# Design review of an antibody Fv against a DUF2442 domain-containing protein

The target is a bacterial DUF2442 domain-containing protein.

Target sequence (residues unprefixed): MVVSIEKADYKGEYVINLRFSDGLERNIDFRSFLQSAKNPMTKKYLDKELFKTFTIDYGDLIWNDYEMCFPVWDLHEGRI

Starting binder (heavy chain H: and light chain L:, each numbered sequentially): VH: QVQLQESGPGLVKPSETLSLTCTVSGFSPSDYAVHWVRQAPGKGLEWLGVITRKGKTFYNTPFTSRLTISVDTSKNQFSLKLSSVTAADTAVYYCARSDRRYIDHWGQGTLVTVSS VL: EIVLTQSPDFQSVTPKEKVTITCRASQSVFRSLHWYQQKPDQSPKLLIKHASELESGIPSRFSGSGSGTDFTLTINSLEAEDAATYYCQQMFVVPFTFGQGTKLEIK

Predicted starting complex, target first:
């Protein structure tokens, strides 16, 4: 079964609340991942104003039209 | 059925611009992203860039100053232009379709040789 | 960029044996890791998407596993037609880099 993200709400710092198509809600904290990232195209999202530009596109959480896209199942499991 | 076909000149002179066309059928250009990938003879795959279904382009770092990817949806055609070519740009060039997350169809590839 | 390092670069293999190819990413790509097969003089073909999902029409002897930085492609009971070069690719973040490839040849 394919799970998708229905809603994403920014909760401050690097935390996003995600509501999934199966009813699960999770607060996901992206700080640790972003701080450890080595790729400049990932690290730039340590800028909170850029981080806040996330959108939902076809059930995916994305930045800048798929410049960066987290797989839905990893977010659903909370493995960030 | 989904098809992508690359076309263009097989020989390009150094310092000139390599220009390729990818003609697609079986899907609308406005619904999918198209990537360009090349493979130098005997070497591996090198991702060049993508044009998203919203028309945004992303290029691999070494190519940001030389590469242009575009689309003409009325002709079902994607284009690649690579300026200031050298022998290092000799390769088979592929266009490939993705649904946002992985490439699911590849063109047959076209060899471009850069030589005087 | 995210570097994908495959191992081995080359392997000479016997039919019916189990073959394991690895792909290691320089940064977590979660499950946004895909495998392609390229036979001589052919275009690449998608085998496995999202680390472990077999593409429609691909024989069940192929499987994938892994998440984060360490990924494995397994061919369980190799067939002669599986002689090819195999590439991993990440599509978590641009640029969508490929591994250097693993060439399998039949003994």
């Amino acid at each position: 079964m394919v799970v998708s993200i229905e809603k994403a709400d920014y909760k401050g710092e690097y935390v996003i609340n995600l509501r999934f198509s199966d009813g699960l809600e999770r607060n996901i904290d992206f700080r640790s991942f972003l701080q450890s990232a080595k790729n400049p195209m990932t690290k730039k999202y340590l800028d909170k104003e850029l981080f806040k530009t996330f959108t939902i596109d076809y059930g995916d959480l994305i930045w800048n039209d798929y410049e960066m896209c987290f797989p839905v199942w990893d977010l659903h499991e909370g493995r960030i | 059925q989904v098809q992508l076909q690359e076309s263009g000149p097989g020989l390009v002179k150094p310092s000139e611009t390599l220009s390729l066309t990818c003609t697609v059928s079986g899907f609308s250009p406005s619904d999918y992203a198209v990537h360009w990938v090349r493979q130098a003879p005997g070497k591996g795959l090198e991702w060049l860039g993508v044009i998203t279904r919203k028309g945004k382009t992303f290029y691999n770092t070494p190519f940001t100053s030389r590469l242009t990817i575009s689309v003409d949806t009325s002709k079902n055609q994607f284009s690649l232009k690579l300026s200031s070519v050298t022998a290092a740009d000799t390769a088979v060039y592929y266009c490939a379709r993705s649904d946002r997350r992985y490439i699911d169809h590849w063109g047959q590839g076209t060899l471009v040789t850069v030589s005087s | 960029e995210i570097v994908l390092t495959q191992s081995p670069d080359f392997q000479s293999v016997t039919p019916k044996e189990k073959v394991t190819i690895t792909c290691r990413a320089s940064q977590s790509v979660f499950r946004s890791l895909h495998w392609y097969q390229q036979k001589p003089d052919q275009s690449p073909k998608l085998l496995i998407k999202h680390a472990s999902e077999l593409e429609s029409g691909i024989p069940s002897r192929f499987s994938g596993s892994g998440s984060g930085t360490d990924f494995t492609l397994t061919i369980n009971s190799l067939e002669a037609e599986d002689a090819a070069t195999y590439y991993c690719q990440q599509m978590f973040v641009v640029p969508f880099t490929f591994g250097q490839g693993t060439k399998l040849e039949i003994k």

All structures and binding effects described here are computed, not measured.

## Light-chain CDR1 and CDR3, with heavy-chain contacts

The L:Phe30 to Gln variant is predicted to engage the target less strongly than the starting design, which remains the parent sequence. In CDR-L1, the phenylalanine rests against target Phe33, Phe70, Pro71, Asp74 and Ile80, whereas glutamine reaches only Phe70. Salt bridges from H:Arg100 to Asp60 and L:Arg31 to Asp74 also disappear. A polar amide seems poorly suited to this mostly hydrophobic patch.

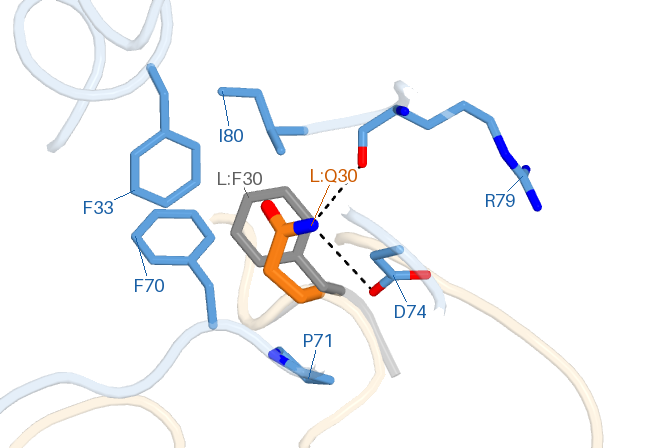
L:Phe30 to Gln, with the old side chain gray, the new one orange, and target residues including Phe33, Phe70 and Ile80 blue. Only one of the repeated predictions is pictured each time, with dashes for its possible hydrogen bonds; some don't hold up in repeat predictions, and the text doesn't count them.

With L:Ser32 to Gly, predicted affinity improves, and the mutation enters the parent sequence. This CDR-L1 serine only grazes Cys69 and Pro71, and glycine keeps just the faint Pro71 contact. The contacts do not explain the gain, though glycine may let the loop settle more comfortably.

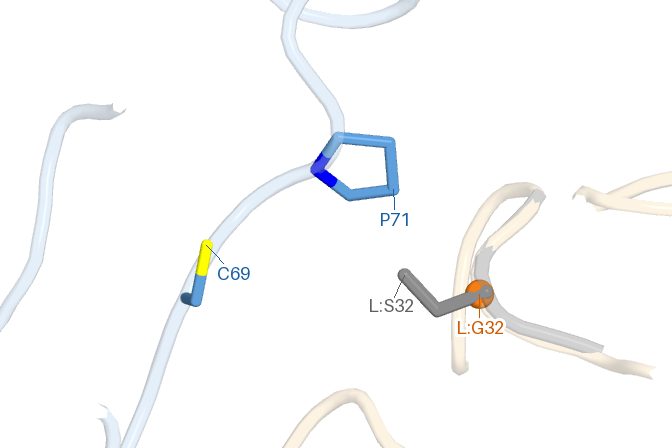
L:Ser32 to Gly beside target Cys69 and Pro71.

The mutant combining H:Lys56 to Asn with L:Phe92 to Val is expected to bind far less avidly than the parent sequence and is dropped. In CDR-H2, position 56 switches its hydrogen bond from Asn64 to Asp65. In CDR-L3, valine keeps the backbone hydrogen bond with Cys69 but loses the ring's packing against Phe33, Met68, Cys69 and Phe70. L:Gln27 also loses its bonds to the Lys38 and Asn39 backbone. The lost packing is a plausible cause, although neither mutation is isolated.

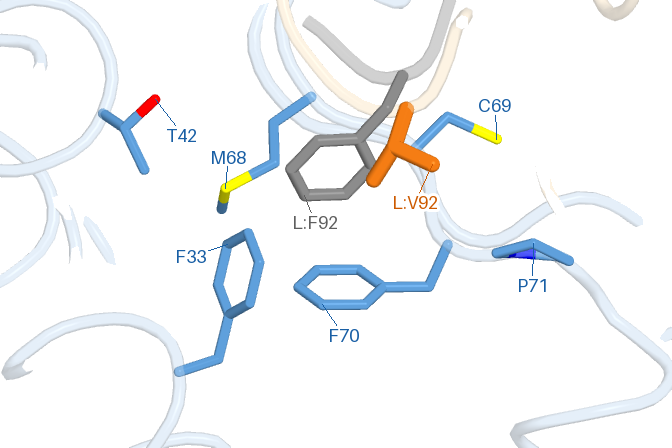
L:Phe92 to Val among target Phe33, Met68, Cys69 and Phe70.

Pairing L:Ser28 to Tyr with L:Phe92 to Val gives modelled binding judged far worse, so the parent sequence stands. The CDR-L1 tyrosine merely brushes Phe33 and Arg79, and valine again keeps the backbone bond without the packing. The shared result suggests that valine is too short to fill this site.

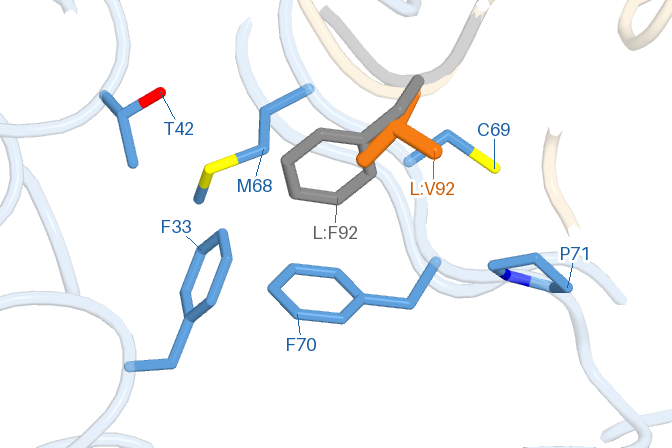
L:Phe92 to Val, with target Phe33, Thr42 and Met68 through Pro71.

The L:Phe30 to Asp variant is predicted to engage the target far less strongly than the parent sequence and is discarded. Its placement is too uncertain to read contacts from. A carboxylate would probably be costly to bury against Phe33, Phe70 and Ile80, and nearby Asp74 may repel it.

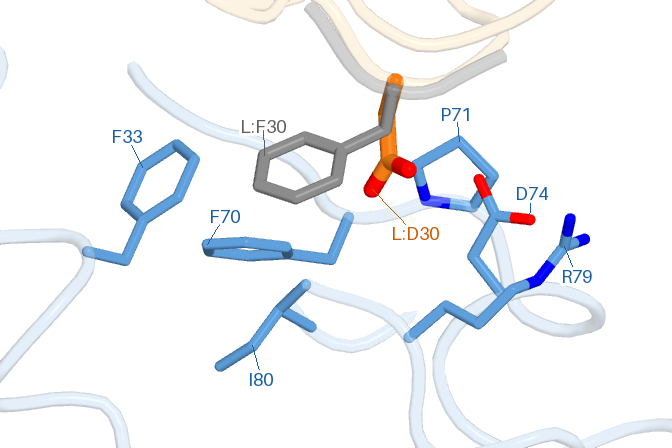
L:Phe30 to Asp, with target Phe33, Phe70, Asp74 and Ile80.

For H:Arg100 to Lys with L:Pro95 to Phe, computed affinity falls sharply, and neither is kept. The CDR-H3 lysine preserves the Asp60 salt bridge but loses arginine's hydrogen bond to Tyr66 and packing against Tyr58. The phenylalanine makes fuller contact with Met41, while L:Ile2 loses Asn39 and L:Gln27 loses Ala37 and Lys38. Removing the rigid proline may reshape CDR-L3, but either mutation could be responsible.

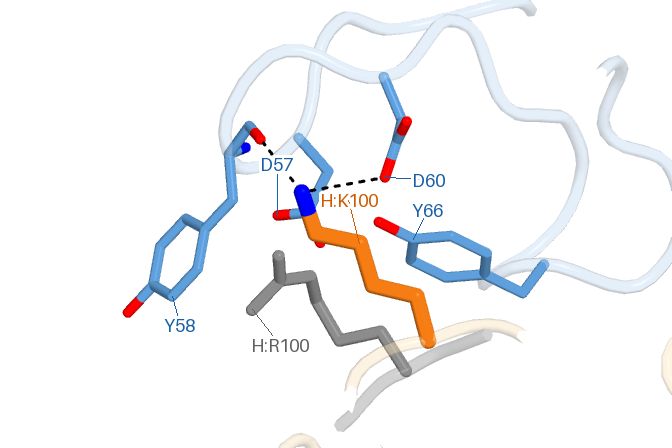
H:Arg100 to Lys near target Tyr58, Asp60 and Tyr66.

The mutant carrying L:Phe92 to Arg and L:Phe96 to Ala is expected to bind far less avidly, leaving the parent sequence unchanged. No reliable bound arrangement emerges. L:Phe96 only skims Tyr66 and Glu67 in the parent, so a charge at the hydrophobic site of L:Phe92 is the more obvious suspect, though alanine could also deprive CDR-L3 of internal support.

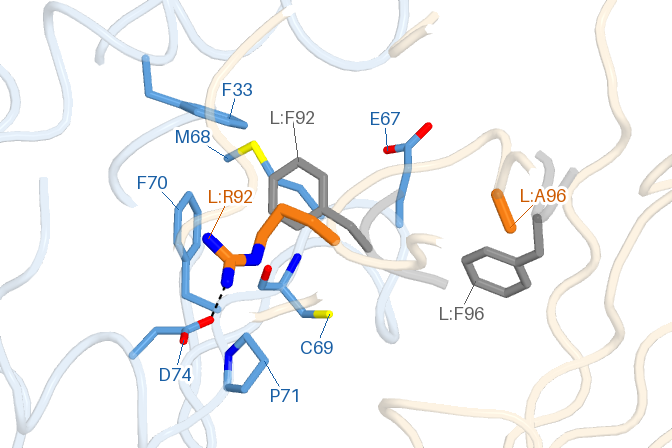
L:Phe92 to Arg and L:Phe96 to Ala, with target Phe33 and Glu67 through Pro71.

## The polar surfaces around Asn64, Asp74 and Thr42

Modelled binding of H:Phe58 to Tyr is judged worse than that of the parent sequence, and the mutation is dropped. This CDR-H2 ring lies against Asn64 and Glu67. Tyrosine keeps the Glu67 contact and trades Asn64 packing for hydrogen bonds, while H:Lys56 also stops packing there. The new bonds may not repay the lost packing and the cost of stripping water from the hydroxyl.

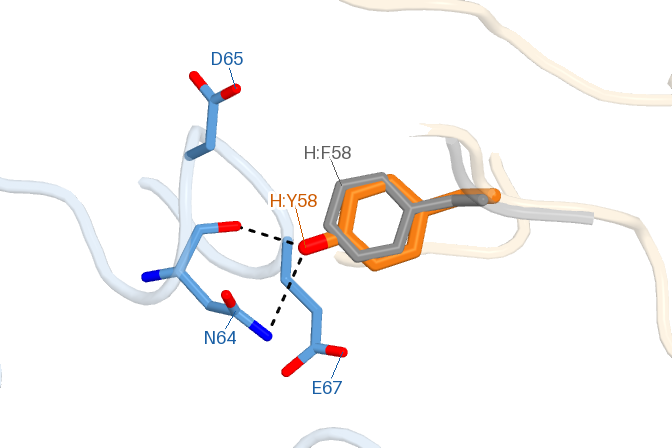
H:Phe58 to Tyr beside target Asn64, Asp65 and Glu67.

The variant with H:Ser98 to Ala and L:Arg31 to Thr is predicted to engage the target more strongly, and both join the parent sequence. Position 98 in CDR-H3 has no lasting target contact before or after. In CDR-L1, threonine gives up arginine's Trp73 packing and salt bridges to Asp74 and Glu77, keeps the backbone bond to Asp74, and adds a side-chain hydrogen bond there. A short side chain may cost less to immobilize, but an indirect effect of the alanine is also possible.

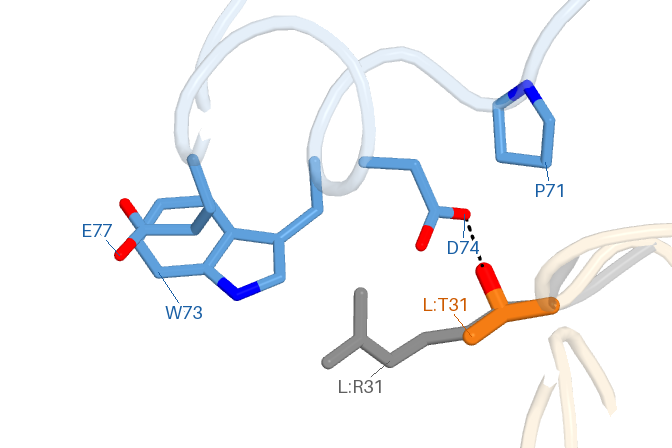
L:Arg31 to Thr near target Trp73, Asp74 and Glu77.

With H:Phe58 to Gln and L:Val93 to Asn, predicted affinity is roughly retained, and the parent sequence stays. Glutamine replaces the ring's packing with a hydrogen bond to Glu67. The CDR-L3 asparagine remains against Met41 and Met68 while adding hydrogen bonds to Asn39, Thr42 and the Glu67 backbone. These may simply replace bonds to water, or the mutations may offset each other.

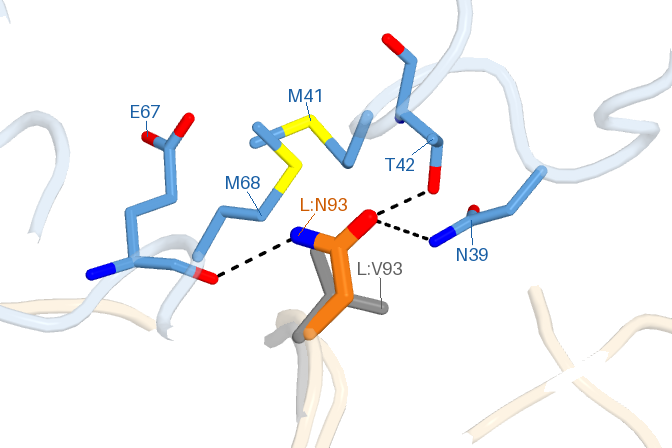
L:Val93 to Asn among target Asn39, Met41, Thr42 and Met68.

## The heavy-chain loops, with light-chain contacts

The H:Ala33 to Ser mutant is expected to bind much as the parent sequence does and is not adopted. Neither side chain makes persistent target contact from this CDR-H1 position, so the added hydroxyl appears to have no partner across the interface.

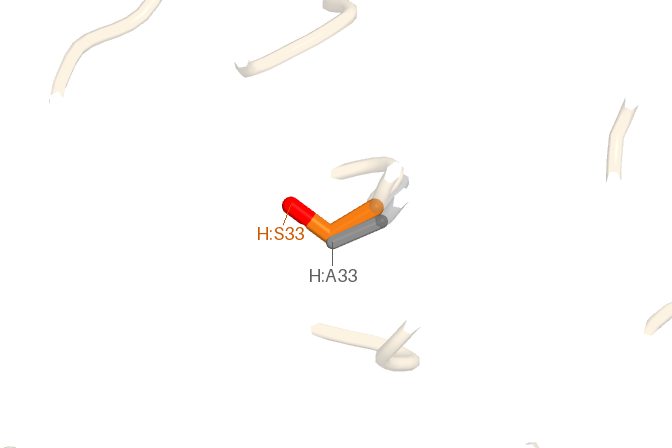
H:Ala33 to Ser, with no target residue near enough to draw.

For H:Arg101 to Gln with L:Phe92 to Leu, modelled binding is judged about equivalent, and neither is carried forward. The CDR-H3 glutamine keeps contact with Cys69 but loses Tyr66 and the Asp60 salt bridge. Leucine holds the Cys69 backbone bond and, unlike valine, still reaches Phe33 and Phe70. This suggests that L:92 needs hydrophobic reach more than aromaticity, and that the H:Arg101 salt bridge is dispensable.

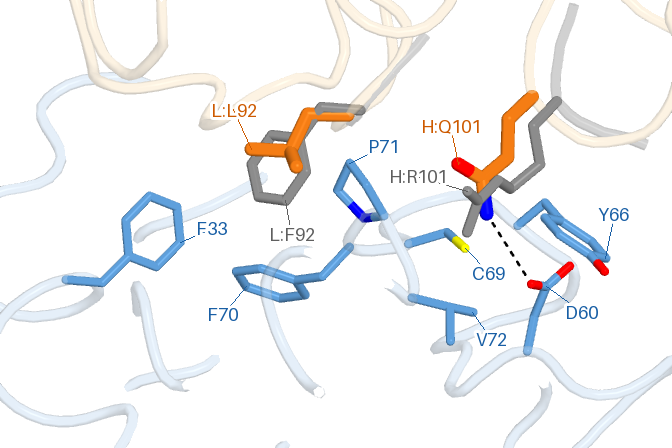
L:Phe92 to Leu and H:Arg101 to Gln, with target Phe33, Asp60, Tyr66, Cys69 and Phe70.

The variant with H:Phe58 to Ile and L:Thr31 to Val is predicted to engage the target less strongly than the parent sequence and is set aside. Isoleucine loses Asn64 and scarcely reaches Glu67. Valine, similar to threonine in shape but lacking its hydroxyl, meets Pro71 and keeps only the backbone bond to Asp74. Either loss could account for the decline.

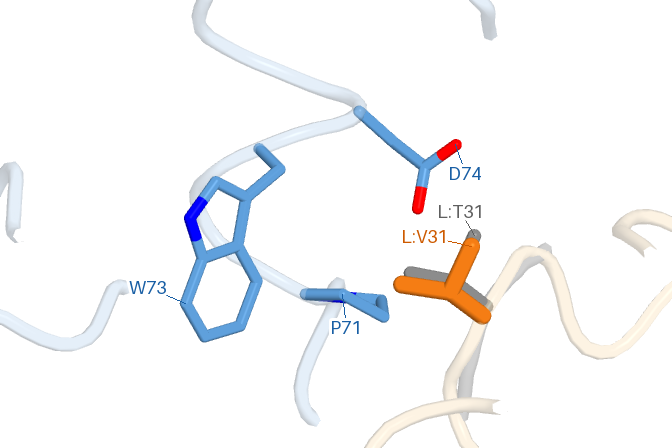
L:Thr31 to Val beside target Pro71, Trp73 and Asp74.

With H:Phe58 to His and H:Arg101 to Thr, computed affinity improves, and this becomes the parent sequence. Histidine preserves the packing against Asn64 and Glu67 while hydrogen bonding to the Asn64 and Asp65 backbone. Threonine retains only the Tyr66 contact, and H:Arg100 now packs against Asp60. Adding polar bonds without sacrificing ring packing may distinguish histidine from tyrosine, though relieving repulsion between adjacent arginines could also contribute.

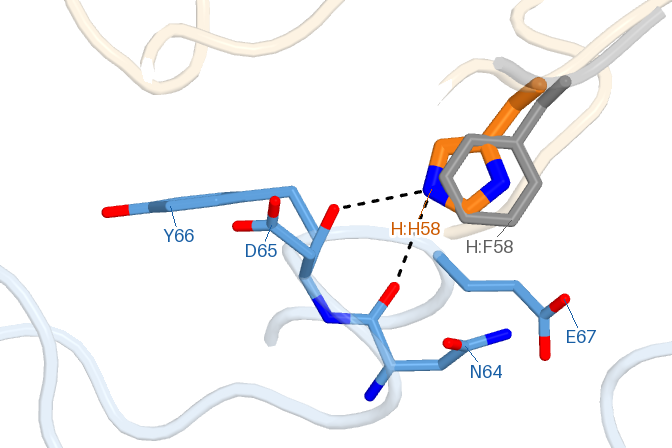
H:Phe58 to His beside target Asn64, Asp65, Tyr66 and Glu67.

## The hydrophobic patch, the Glu67 loop and Asp57

The mutant combining L:Phe30 to Leu with L:Phe96 to Tyr is expected to bind about as avidly as the parent sequence, which is kept. Leucine covers the same target residues as phenylalanine, tyrosine gains a hydrogen bond to the Tyr66 backbone, and L:Ser28 settles against Phe33. An aliphatic side chain thus seems adequate at L:30, at least in this pairing.

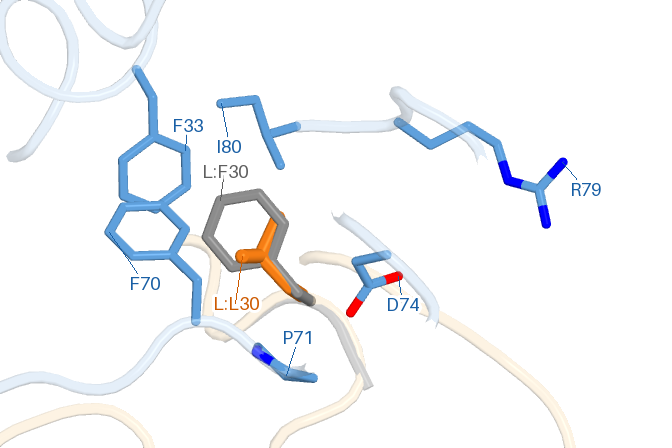
L:Phe30 to Leu among target Phe33, Phe70, Pro71 and Ile80.

Modelled binding for L:Val93 to Leu with L:Val94 to Phe is judged far worse, and both are rejected. Locally, little is lost: leucine still meets Met41 and Met68, and phenylalanine keeps the Glu67 backbone bond and packing while adding Tyr66. However, H:Lys54 loses its Asp65 packing and H:His58 loses its hold on Asn64. Extra bulk in CDR-L3 may push this target loop away from CDR-H2.

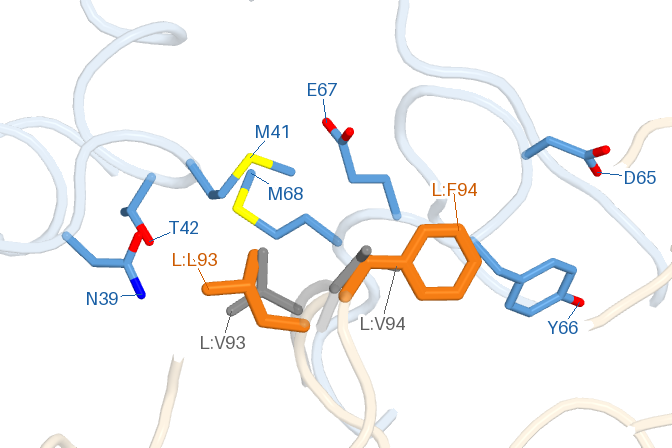
L:Val93 to Leu and L:Val94 to Phe, with target Met41, Tyr66, Glu67 and Met68.

The H:Arg53 to Lys variant is predicted to engage the target about as strongly as the parent sequence, so arginine stays. Lysine maintains the salt bridge from CDR-H2 to Asp57 but no longer lies against Tyr58. Positive charge appears to matter more here than that packing.

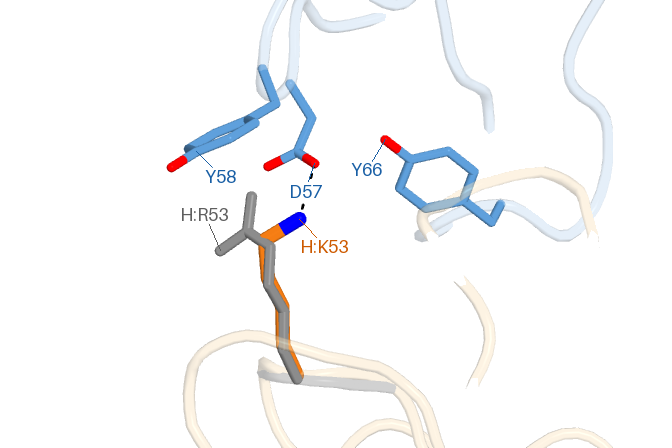
H:Arg53 to Lys near target Asp57, Tyr58 and Tyr66.

With L:Ser28 to Arg and L:Phe30 to Pro, predicted affinity is essentially retained, and the parent sequence is unchanged. Proline keeps Phe33, Asp74 and Ile80 but loses Phe70 and Pro71. Arginine leans against Phe33 and hydrogen bonds to the Ile80 backbone, perhaps compensating for the smaller nonpolar residue.

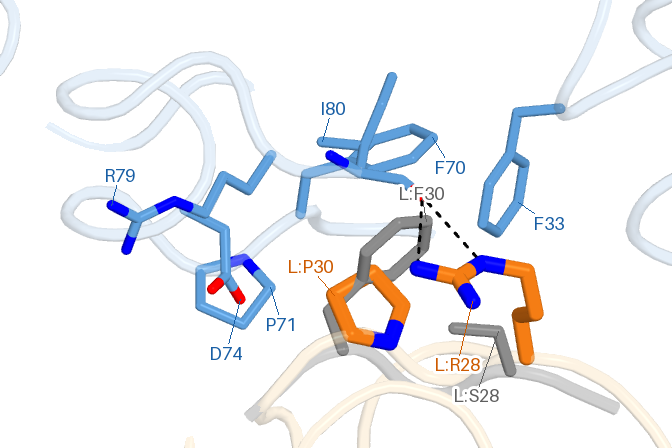
L:Phe30 to Pro and L:Ser28 to Arg, with target Phe33, Phe70, Asp74 and Ile80.

## The interface as a whole

The best design carries L:Ser32 to Gly, H:Ser98 to Ala, L:Arg31 to Thr, H:Phe58 to His and H:Arg101 to Thr. It is predicted to bind far better than the starting design, and its interface is modelled with confidence.

Best design: VH: QVQLQESGPGLVKPSETLSLTCTVSGFSPSDYAVHWVRQAPGKGLEWLGVITRKGKTHYNTPFTSRLTISVDTSKNQFSLKLSSVTAADTAVYYCARADRTYIDHWGQGTLVTVSS VL: EIVLTQSPDFQSVTPKEKVTITCRASQSVFTGLHWYQQKPDQSPKLLIKHASELESGIPSRFSGSGSGTDFTLTINSLEAEDAATYYCQQMFVVPFTFGQGTKLEIK

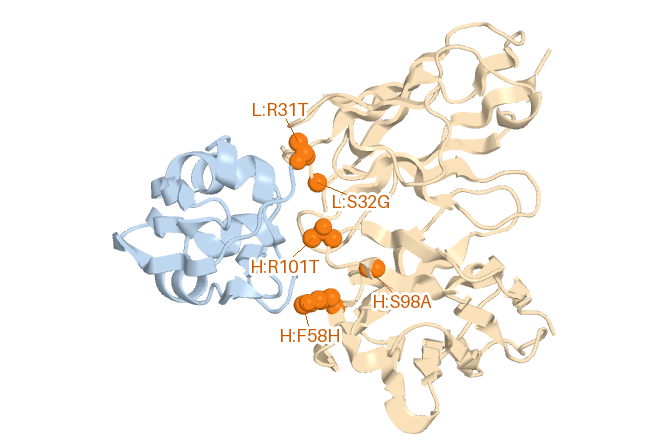
The whole complex, with the target pale blue, the binder pale orange, and side chains that differ from the start as orange spheres.

The predictions favor nonpolar side chains at L:30 and L:92, covering target Phe33 and Phe70. Phenylalanine serves at both, and leucine appears tolerated in the pairings tried. Backbone hydrogen bonds from L:92 to Cys69 and L:94 to Glu67 hold CDR-L3 along the target loop. Nearby, glycine is favored at L:32.

On the polar surfaces, the favored design places positive charges at H:53 and H:100, opposite Asp57 and Asp60. It also has a short hydrogen-bonding side chain at L:31, a compact polar ring at H:58 and threonine at H:101, though each is supported only as part of a pair.

The predictions argue against glutamine or aspartate at L:30, valine or arginine at L:92, tyrosine at H:58, enlarging L:93 and L:94 together, and combining lysine at H:100 with phenylalanine at L:95. Overall, they favor preserving hydrophobic coverage and loop fit over accumulating hydrogen bonds or salt bridges.